Client: The site we are aiming at has one acidic side chain, a lone E, at the end of a helical face made mostly of small A residues, with a loop containing a P alongside. It belongs to the ligand-binding domain of an AsnC/Lrp-type transcription regulator from Chloroflexota. The binder is a nanobody. Here are the sequences, both numbered straight along the chain rather than by an antibody scheme.

Target: MKAYVLVVANPGATKAVYAALSEVKGVTACHEVMGPYDIVAEIDVEDLADVPPILSDHIRTIPGVESTTSLVTFPE

Starting binder: EVQLVESGGGVVQPGGSLRLSCVASRIISSGTTMAWYRQTPGNQRDWLATITGSGGTYYADSVKGRFTVSRDNAKNTVYLQMNSLRPEDTALYYCRDNRYGYWGQGTLVTVSS

Structure prediction before any mutation:
Amino acid sequence: MKAYVLVVANPGATKAVYAALSEVKGVTACHEVMGPYDIVAEIDVEDLADVPPILSDHIRTIPGVESTTSLVTFPE
Amino acid sequence: EVQLVESGGGVVQPGGSLRLSCVASRIISSGTTMAWYRQTPGNQRDWLATITGSGGTYYADSVKGRFTVSRDNAKNTVYLQMNSLRPEDTALYYCRDNRYGYWGQGTLVTVSS
């Protein structure tokens, strides 16, 4: 199952945040984007309960992250 | 308990150099992303530089070409080499670890004649 994390980075920090996100276990894709967010990260997990720890411990704490917004997909 | 200790700050003339150190009391060197920030009174902390767990380095435009971040994993230490210092670089400098979310205590850099 997948979750998408929309990330806003501090001014000038987008490339640094992108690189750090790419090193987080469970993050399967990262894209720099245009619009109100700077990066979209895709997280692939076996259980929905795995998403909150990844966000709180490994993504929100990345230096340069200003805010995150998460979108969790419905199971198929 | 993990603490981040910054050191190496001091008073320096414009154009001078300083090397700051960030040492963790315990485990932060192994594959962690570390960053340097600075803060002047009444302002937010400004991001300056990041070194990723794999060793990639990234800089704010205001310091690019003058500051260099590096890491010595054997010493559990991250460094910020600051060259061509300007009065505008006067600030309290902090390091941060992405795994534990801790701020260091800071080290003061004063650039004045």
């Amino acid at each position: 199952m997948k979750a998408y994390v929309l990330v806003v980075a501090n001014p000038g920090a987008t490339k640094a945040v992108y690189a750090a996100l790419s090193e987080v276990k469970g993050v399967t894709a990262c894209h720099e984007v245009m619009g109100p967010y700077d990066i979209v990260a895709e997280i692939d997990v076996e259980d929905l309960a795995d998403v909150p720890p990844i966000l709180s411990d490994h993504i929100r704490t990345i230096p340069g992250v200003e805010s995150t917004t998460s979108l969790v997909t419905f199971p198929e | 308990e993990v603490q981040l200790v910054e050191s190496g700050g001091g008073v320096v003339q414009p154009g001078g150099s300083l090397r700051l150190s960030c040492v963790a009391s315990r485990i932060i060197s192994s594959g962690t992303t570390m960053a340097w920030y600075r803060q002047t009174p009444g302002n937010q902390r400004d991001w300056l530089a990041t070194i990723t767990g794999s060793g990639g380095t990234y800089y704010a435009d205001s310091v690019k070409g003058r500051f260099t971040v590096s890491r010595d994993n054997a010493k559990n230490t991250v460094y910020l080499q600051m060259n061509s210092l300007r009065p505008e670089d006067t600030a309290l400098y902090y390091c941060r670890d992405n795994r534990y979310g801790y701020w260091g205590q800071g080290t003061l850099v004063t650039v004045s004649s």

How does the starting design meet that E?

Consultant: The E is E23 of the target, and the binder's CDR2 reaches it. T52 and S54 hydrogen-bond to it with their side chains, and the backbones of G53 and S54 do so too. Y58 lies over the target's K15, A16 and A19, while W47, a framework residue, covers G12, A13 and A16. T33 and A35 in CDR1 rest on P63, and N98 in CDR3 works near T61 and P63. Bear in mind that the structures and the binding changes we discuss are a model's predictions; none of them has been observed in an experiment.

Client: Start in CDR3, then, at the edge of the T61 loop. Verdict on D97N?

Consultant: Beneficial, by prediction, and plainly so; N97 is carried forward. D97 only grazes the target's T61, and N97 grazes both T61 and P63. Around it, Y37 gains a hydrogen bond to N10, T52 also reaches A20, and N98 now bonds to the backbone of R60 instead of using its own backbone to reach T61. A likely reason is that a neutral side chain sits more easily than a charged one beside T61 and P63.

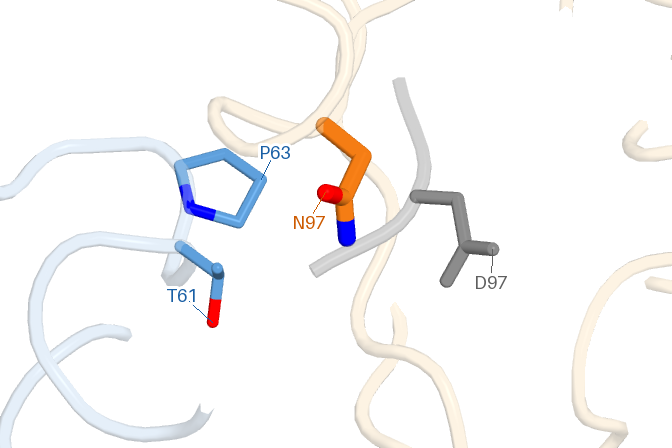
D97N in close-up, with the old side chain in gray, the new one in orange, and the target's T61 and P63 in blue. Throughout, dashed lines are the polar contacts of just the one model drawn; the text counts only contacts that most of the models share.

Client: Now CDR2, where T52 faces the helix. Could you give me your best estimate of whether T52I strengthens, weakens or preserves binding to the target?

Consultant: Preserves it, by this estimate, so the best design so far keeps T52. T52 touches A19 and A20 and hydrogen-bonds to E23. I52 gives up that bond but lies against all three residues. N98 also shifts, losing bonds to the backbones of R60, T61 and I62 and regaining one from its own backbone to T61. Presumably the greasier contact with the A residues roughly pays for the lost polar one.

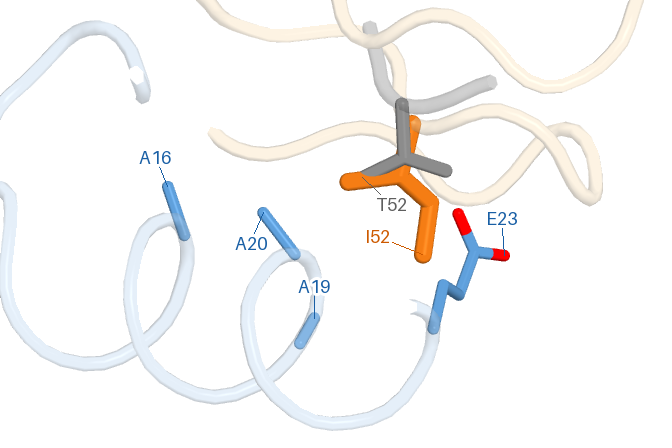
T52I in close-up, shown with the target's A16, A19, A20 and E23.

Client: Try the same substitution with a CDR1 partner. Predict the outcome of T33I+T52I on complex formation with the target.

Consultant: Complex formation is predicted to be favoured, a plain gain over the best design so far, and both substitutions are kept. I52 makes the same exchange as before, and N98 shifts in the same way. I33 touches A20 and P63, just as T33 does, so the contact list alone doesn't explain the gain. Since T52I by itself comes out even, the improvement appears only once T33I is added, perhaps because a more hydrophobic side chain suits A20 and P63.

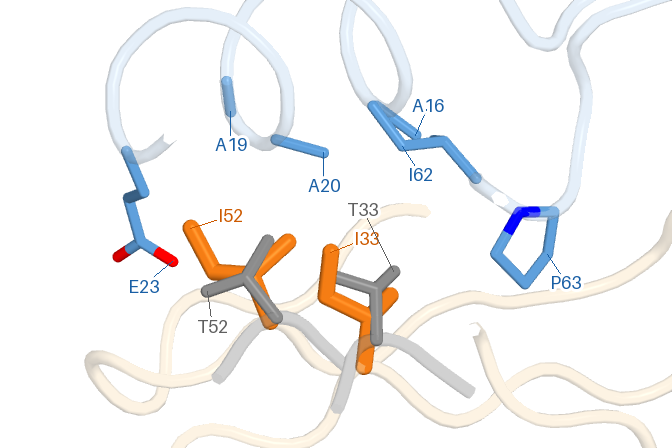
T33I+T52I in close-up, shown with the target's A16, A19, A20, E23, I62 and P63.

Client: Next, two binder positions near P63. Would the A35D+R96I variant outcompete the best design so far for the target?

Consultant: No, plausibly it would lose, and by a wide margin. Neither substitution is kept. A35 rests on P63, and R96 makes only slight contact with it. For the variant, the model doesn't settle on a reliable placement, so there are no new contacts to read. A charged D facing P63 is a reasonable suspect, but the pair doesn't show which change does the harm.

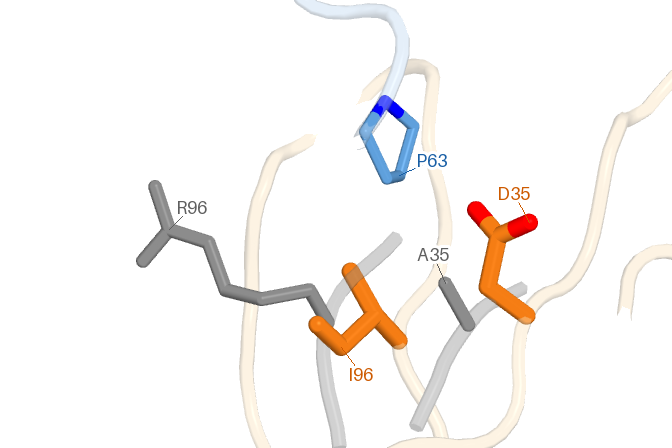
A35D+R96I in close-up, shown with the target's P63.

Client: Back to CDR2, at both ends of its contact with the helix. Does S54G+Y58V make the binder–target association less stable?

Consultant: Yes, association is predicted to become much less stable, and the best design so far is unchanged. S54 bonds to E23 through both backbone and side chain, and Y58 covers K15, A16 and A19. Here too the modelled placement is too uncertain to compare contacts. Both substitutions remove side-chain atoms from working positions, which probably matters, though the two effects can't be separated.

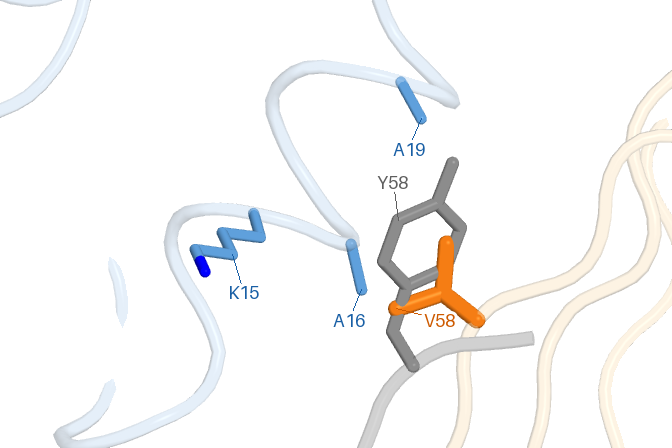
Y58V in close-up, shown with the target's K15, A16 and A19.

Client: What about giving side chains to two G residues, one in CDR2 and one in CDR3? I hope you don't mind my asking, but does G53T+G101Q reduce how well the binder holds onto the target?

Consultant: No, the hold is predicted to become firmer, a plain improvement, and both substitutions are carried forward. G53 reaches E23 with its backbone alone; T53 keeps that bond and adds one from its side chain. G101 has no lasting contact with the target, whereas Q101 lies against T61. The likely benefit is extra contact at two places, but nothing here says how much each contributes.

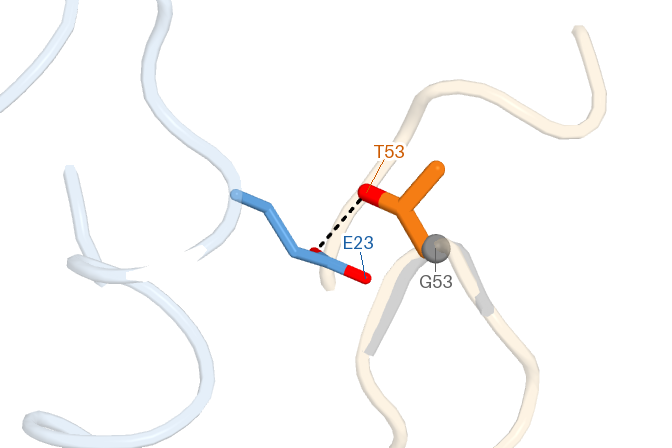
G53T in close-up, shown with the target's E23.

Client: Stay at position 53 and swap one polar side chain for another. Verdict on T53N?

Consultant: Neutral, by prediction, so T53 stays. N53 keeps the backbone bond to E23 but loses the side-chain bond that T53 makes. The even result suggests that this particular side-chain bond adds little, or that N makes up for it in a way the contacts don't show.

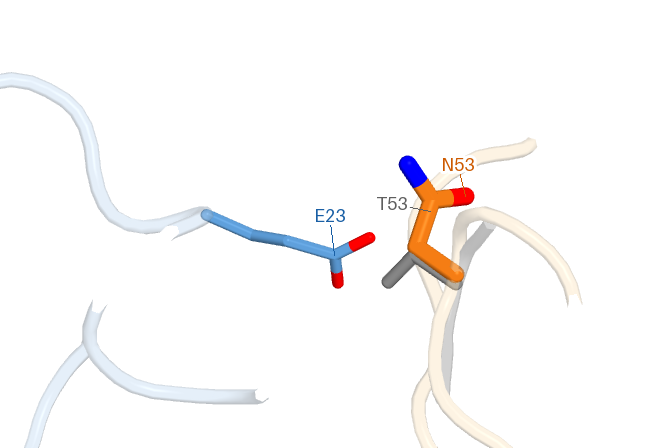
T53N in close-up, shown with the target's E23.

Client: Now suppose two of the newer residues go back to what they were. Could you give me your best estimate of whether I52T+Q101G strengthens, weakens or preserves binding to the target?

Consultant: Weakens, by this estimate, and heavily; I52 and Q101 both remain. T52 recovers a hydrogen bond to E23 but loses the contact with A19 and A20. G101 no longer reaches T61, and N98 loses its own contact there. The loss of nonpolar contact on the helix and of side-chain contact at T61 probably both count. T and I are about even at position 52 in the earlier design, so either Q101G matters a good deal or position 52 matters more in this one.

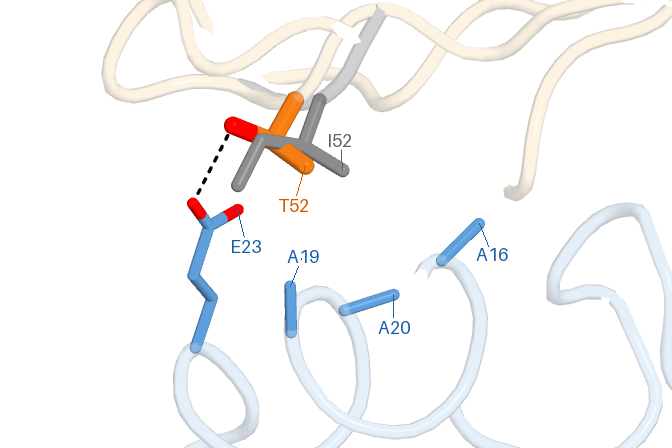
I52T in close-up, shown with the target's A16, A19, A20 and E23.

Client: Look at the pair of residues facing E23. Predict the outcome of T53D+S54F on complex formation with the target.

Consultant: Complex formation is predicted to be strongly disfavoured, and neither substitution is kept. T53 and S54 each bond to E23 through backbone and side chain. D53 and F54 hold no steady contact with the target at all, and I52 loses its touch on E23 as well. The plainest inference is repulsion, since D and E23 are both negatively charged, although F54 may share the blame.

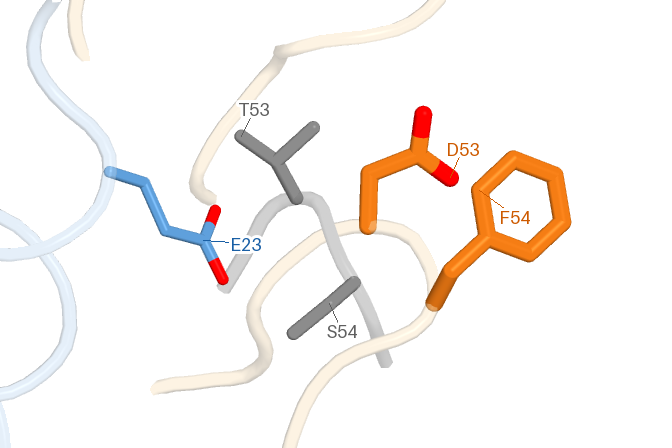
T53D+S54F in close-up, shown with the target's E23.

Client: And a matched pair of V residues along the helix? Would the T50V+I52V variant outcompete the best design so far for the target?

Consultant: No, plausibly it would lose, again by a large margin, so T50 and I52 stay. V50 still touches A16, as T50 does. V52, though, makes only faint contact with A16, A20 and E23, where I52 lies firmly against A19, A20 and E23. Y37 also loses its bond to N10, and Q101 its contact with T61. V is smaller than I, which probably leaves the helix less well covered, but T50V isn't tested apart.

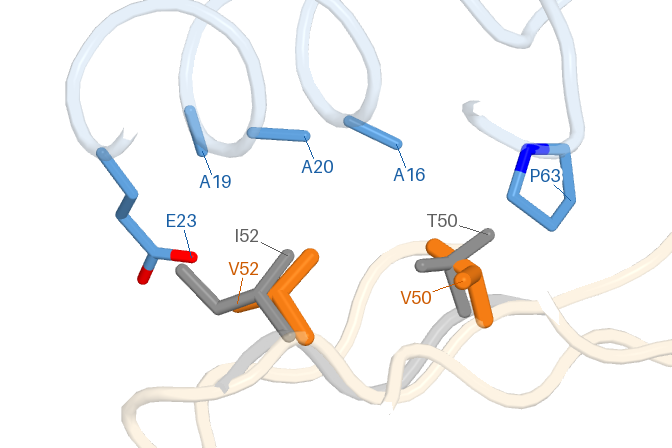
T50V+I52V in close-up, shown with the target's A16, A19, A20, E23 and P63.

Client: Return to the E23 pair with a different combination. Does T53F+S54A make the binder–target association less stable?

Consultant: Yes, association is predicted to become far less stable, and T53 and S54 are retained. F53 keeps its backbone bond to E23 and lies against that residue, but has no side-chain bond. A54 likewise keeps only its backbone bond. The two polar side chains that serve E23 are replaced by nonpolar ones, a poor match for a charged residue, though the pair doesn't divide the cost.

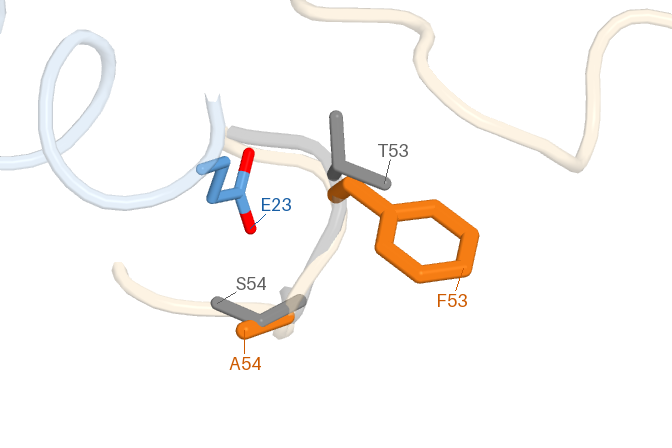
T53F+S54A in close-up, shown with the target's E23.

Client: Let's put acidic residues into CDR3. I hope you don't mind my asking, but does N97D+Q101D reduce how well the binder holds onto the target?

Consultant: Yes, the hold is predicted to be greatly reduced, so N97 and Q101 stay. N97 grazes T61 and P63, and Q101 lies against T61; neither D keeps a steady contact. N98 moves from T61 to P63. The new negative charges probably suit this spot badly, since T61 and P63 offer no opposite charge. How much each D costs is unclear.

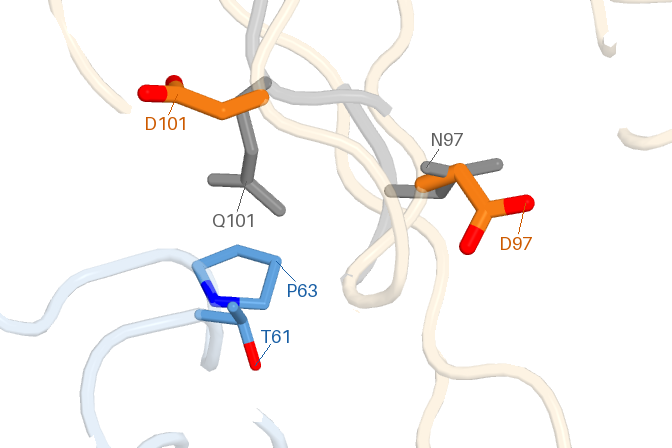
N97D+Q101D in close-up, shown with the target's T61 and P63.

Client: One substitution on the helix side, one on the loop side: verdict on I52T+N98T?

Consultant: Detrimental, by prediction, and severely; neither is adopted. T52 again bonds to E23 but gives up A19 and A20. N98 contacts T61 and also bonds to it through its backbone; T98 touches T61 and I62 without that bond. Y37 loses its bond to N10 too. Less nonpolar contact on the A residues is a likely part of the cost, but N98T may contribute as much.

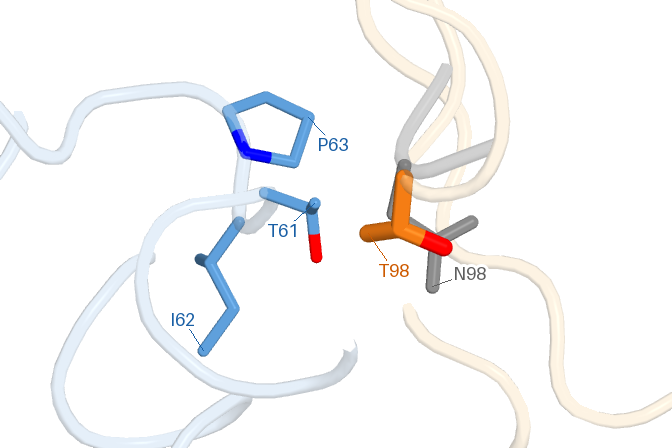
N98T in close-up, shown with the target's T61, I62 and P63.

Client: Now M34 in CDR1 and R96 in CDR3. Could you give me your best estimate of whether M34S+R96V strengthens, weakens or preserves binding to the target?

Consultant: Strengthens, by this estimate, and plainly; both substitutions are carried forward. Neither M34 nor S34 has a steady contact with the target. R96 makes slight contact with P63, while V96 lies properly against it. N98 loses its backbone bond to T61, evidently at no net cost. An uncharged, nonpolar side chain probably suits P63 better than a charged one, but any share owed to M34S is unknown.

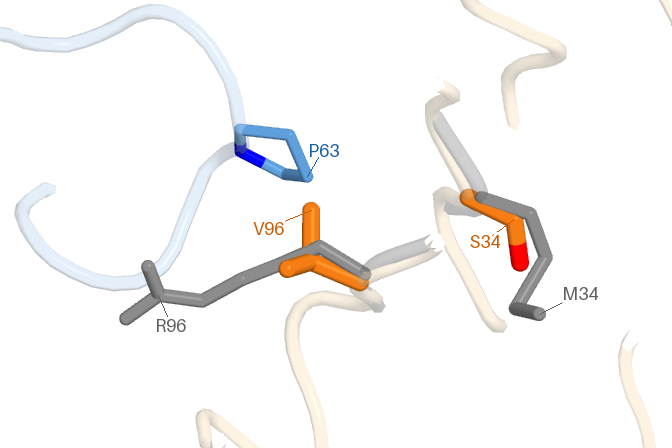
M34S+R96V in close-up, shown with the target's P63.

Client: Consider I33 and Y58 together. Predict the outcome of I33T+Y58F on complex formation with the target.

Consultant: It is predicted to leave complex formation unaffected, so I33 and Y58 stay. T33 keeps P63 but loses A20. F58 touches K15, A16 and A19 just as Y58 does. The likely reading is that the aromatic ring matters more at 58 than the hydroxyl, though two opposing effects could also cancel.

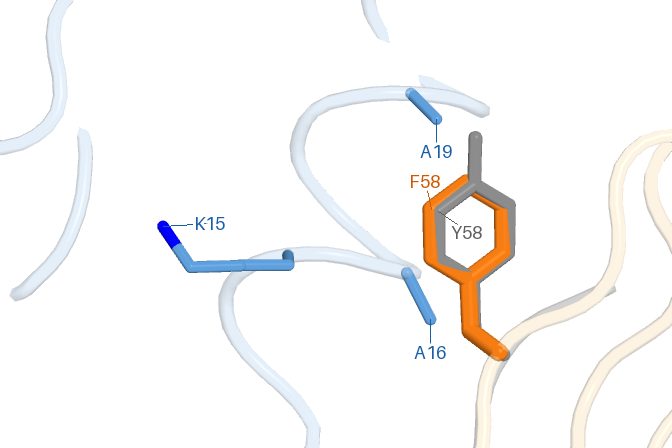
Y58F in close-up, shown with the target's K15, A16 and A19.

Client: Then a large residue near P63 and a basic one near E23. Would the A35F+S54K variant outcompete the best design so far for the target?

Consultant: No, plausibly it would lose badly, and neither substitution is kept. F35 touches I62, P63 and G64, more than A35 does, but I33 loses P63. K54 keeps the backbone bond to E23 and loses the side-chain one, despite its opposite charge. F is much bulkier than A and may crowd out I33, though K54 could be equally at fault.

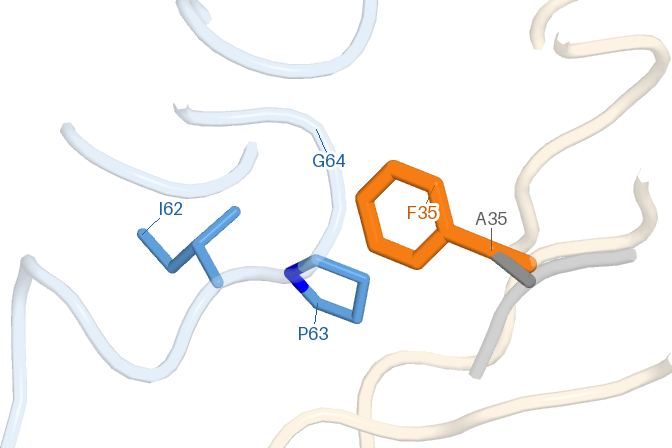
A35F in close-up, shown with the target's I62, P63 and G64.

Client: Which design stands at the end, and what is in it?

Consultant: The variant that brought in M34S+R96V is the overall best, predicted to bind far better than the starting design. Relative to that start it carries T33I, M34S, T52I, G53T, R96V, D97N and G101Q.

Final binder: EVQLVESGGGVVQPGGSLRLSCVASRIISSGTISAWYRQTPGNQRDWLATIITSGGTYYADSVKGRFTVSRDNAKNTVYLQMNSLRPEDTALYYCVNNRYQYWGQGTLVTVSS

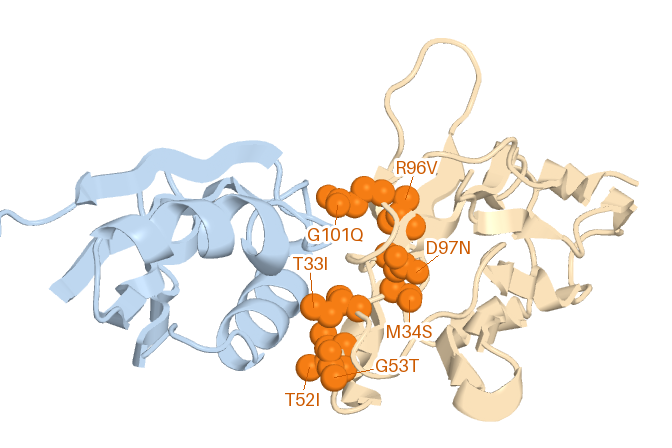
The whole final complex, with the target in pale blue, the binder in pale orange, and the side chains that differ from the start as orange spheres.

Client: So what does this target want from a binder?

Consultant: The predictions favor three things. Over A19 and A20, they favor a nonpolar side chain of good size at position 52: I does best, while V and T appear only in failing pairs once the later changes are in place. Y58 belongs to the same surface, where an aromatic ring seems to be what counts. I33 is less certain, because T33 alongside F58 comes out even.

At E23, they favor small polar residues. S54 looks worth keeping, since G, F, A and K there all sit in variants that fall far, though never alone. Position 53 accepts T or N; D and F appear only in failures.

Around T61 and P63, they favor uncharged side chains: N97, Q101 and, probably, V96. A35 is best left small, as both D and F there come with heavy losses, and N98 is best left alone on the evidence of one failing pair. Y37, bonded to N10 and the backbone of G64, and W47, over G12, A13 and A16, are never varied, so their importance is inferred from contacts only. Above all, the predictions advise against adding acidic residues to the binder's contact surface: every variant that does so falls far behind.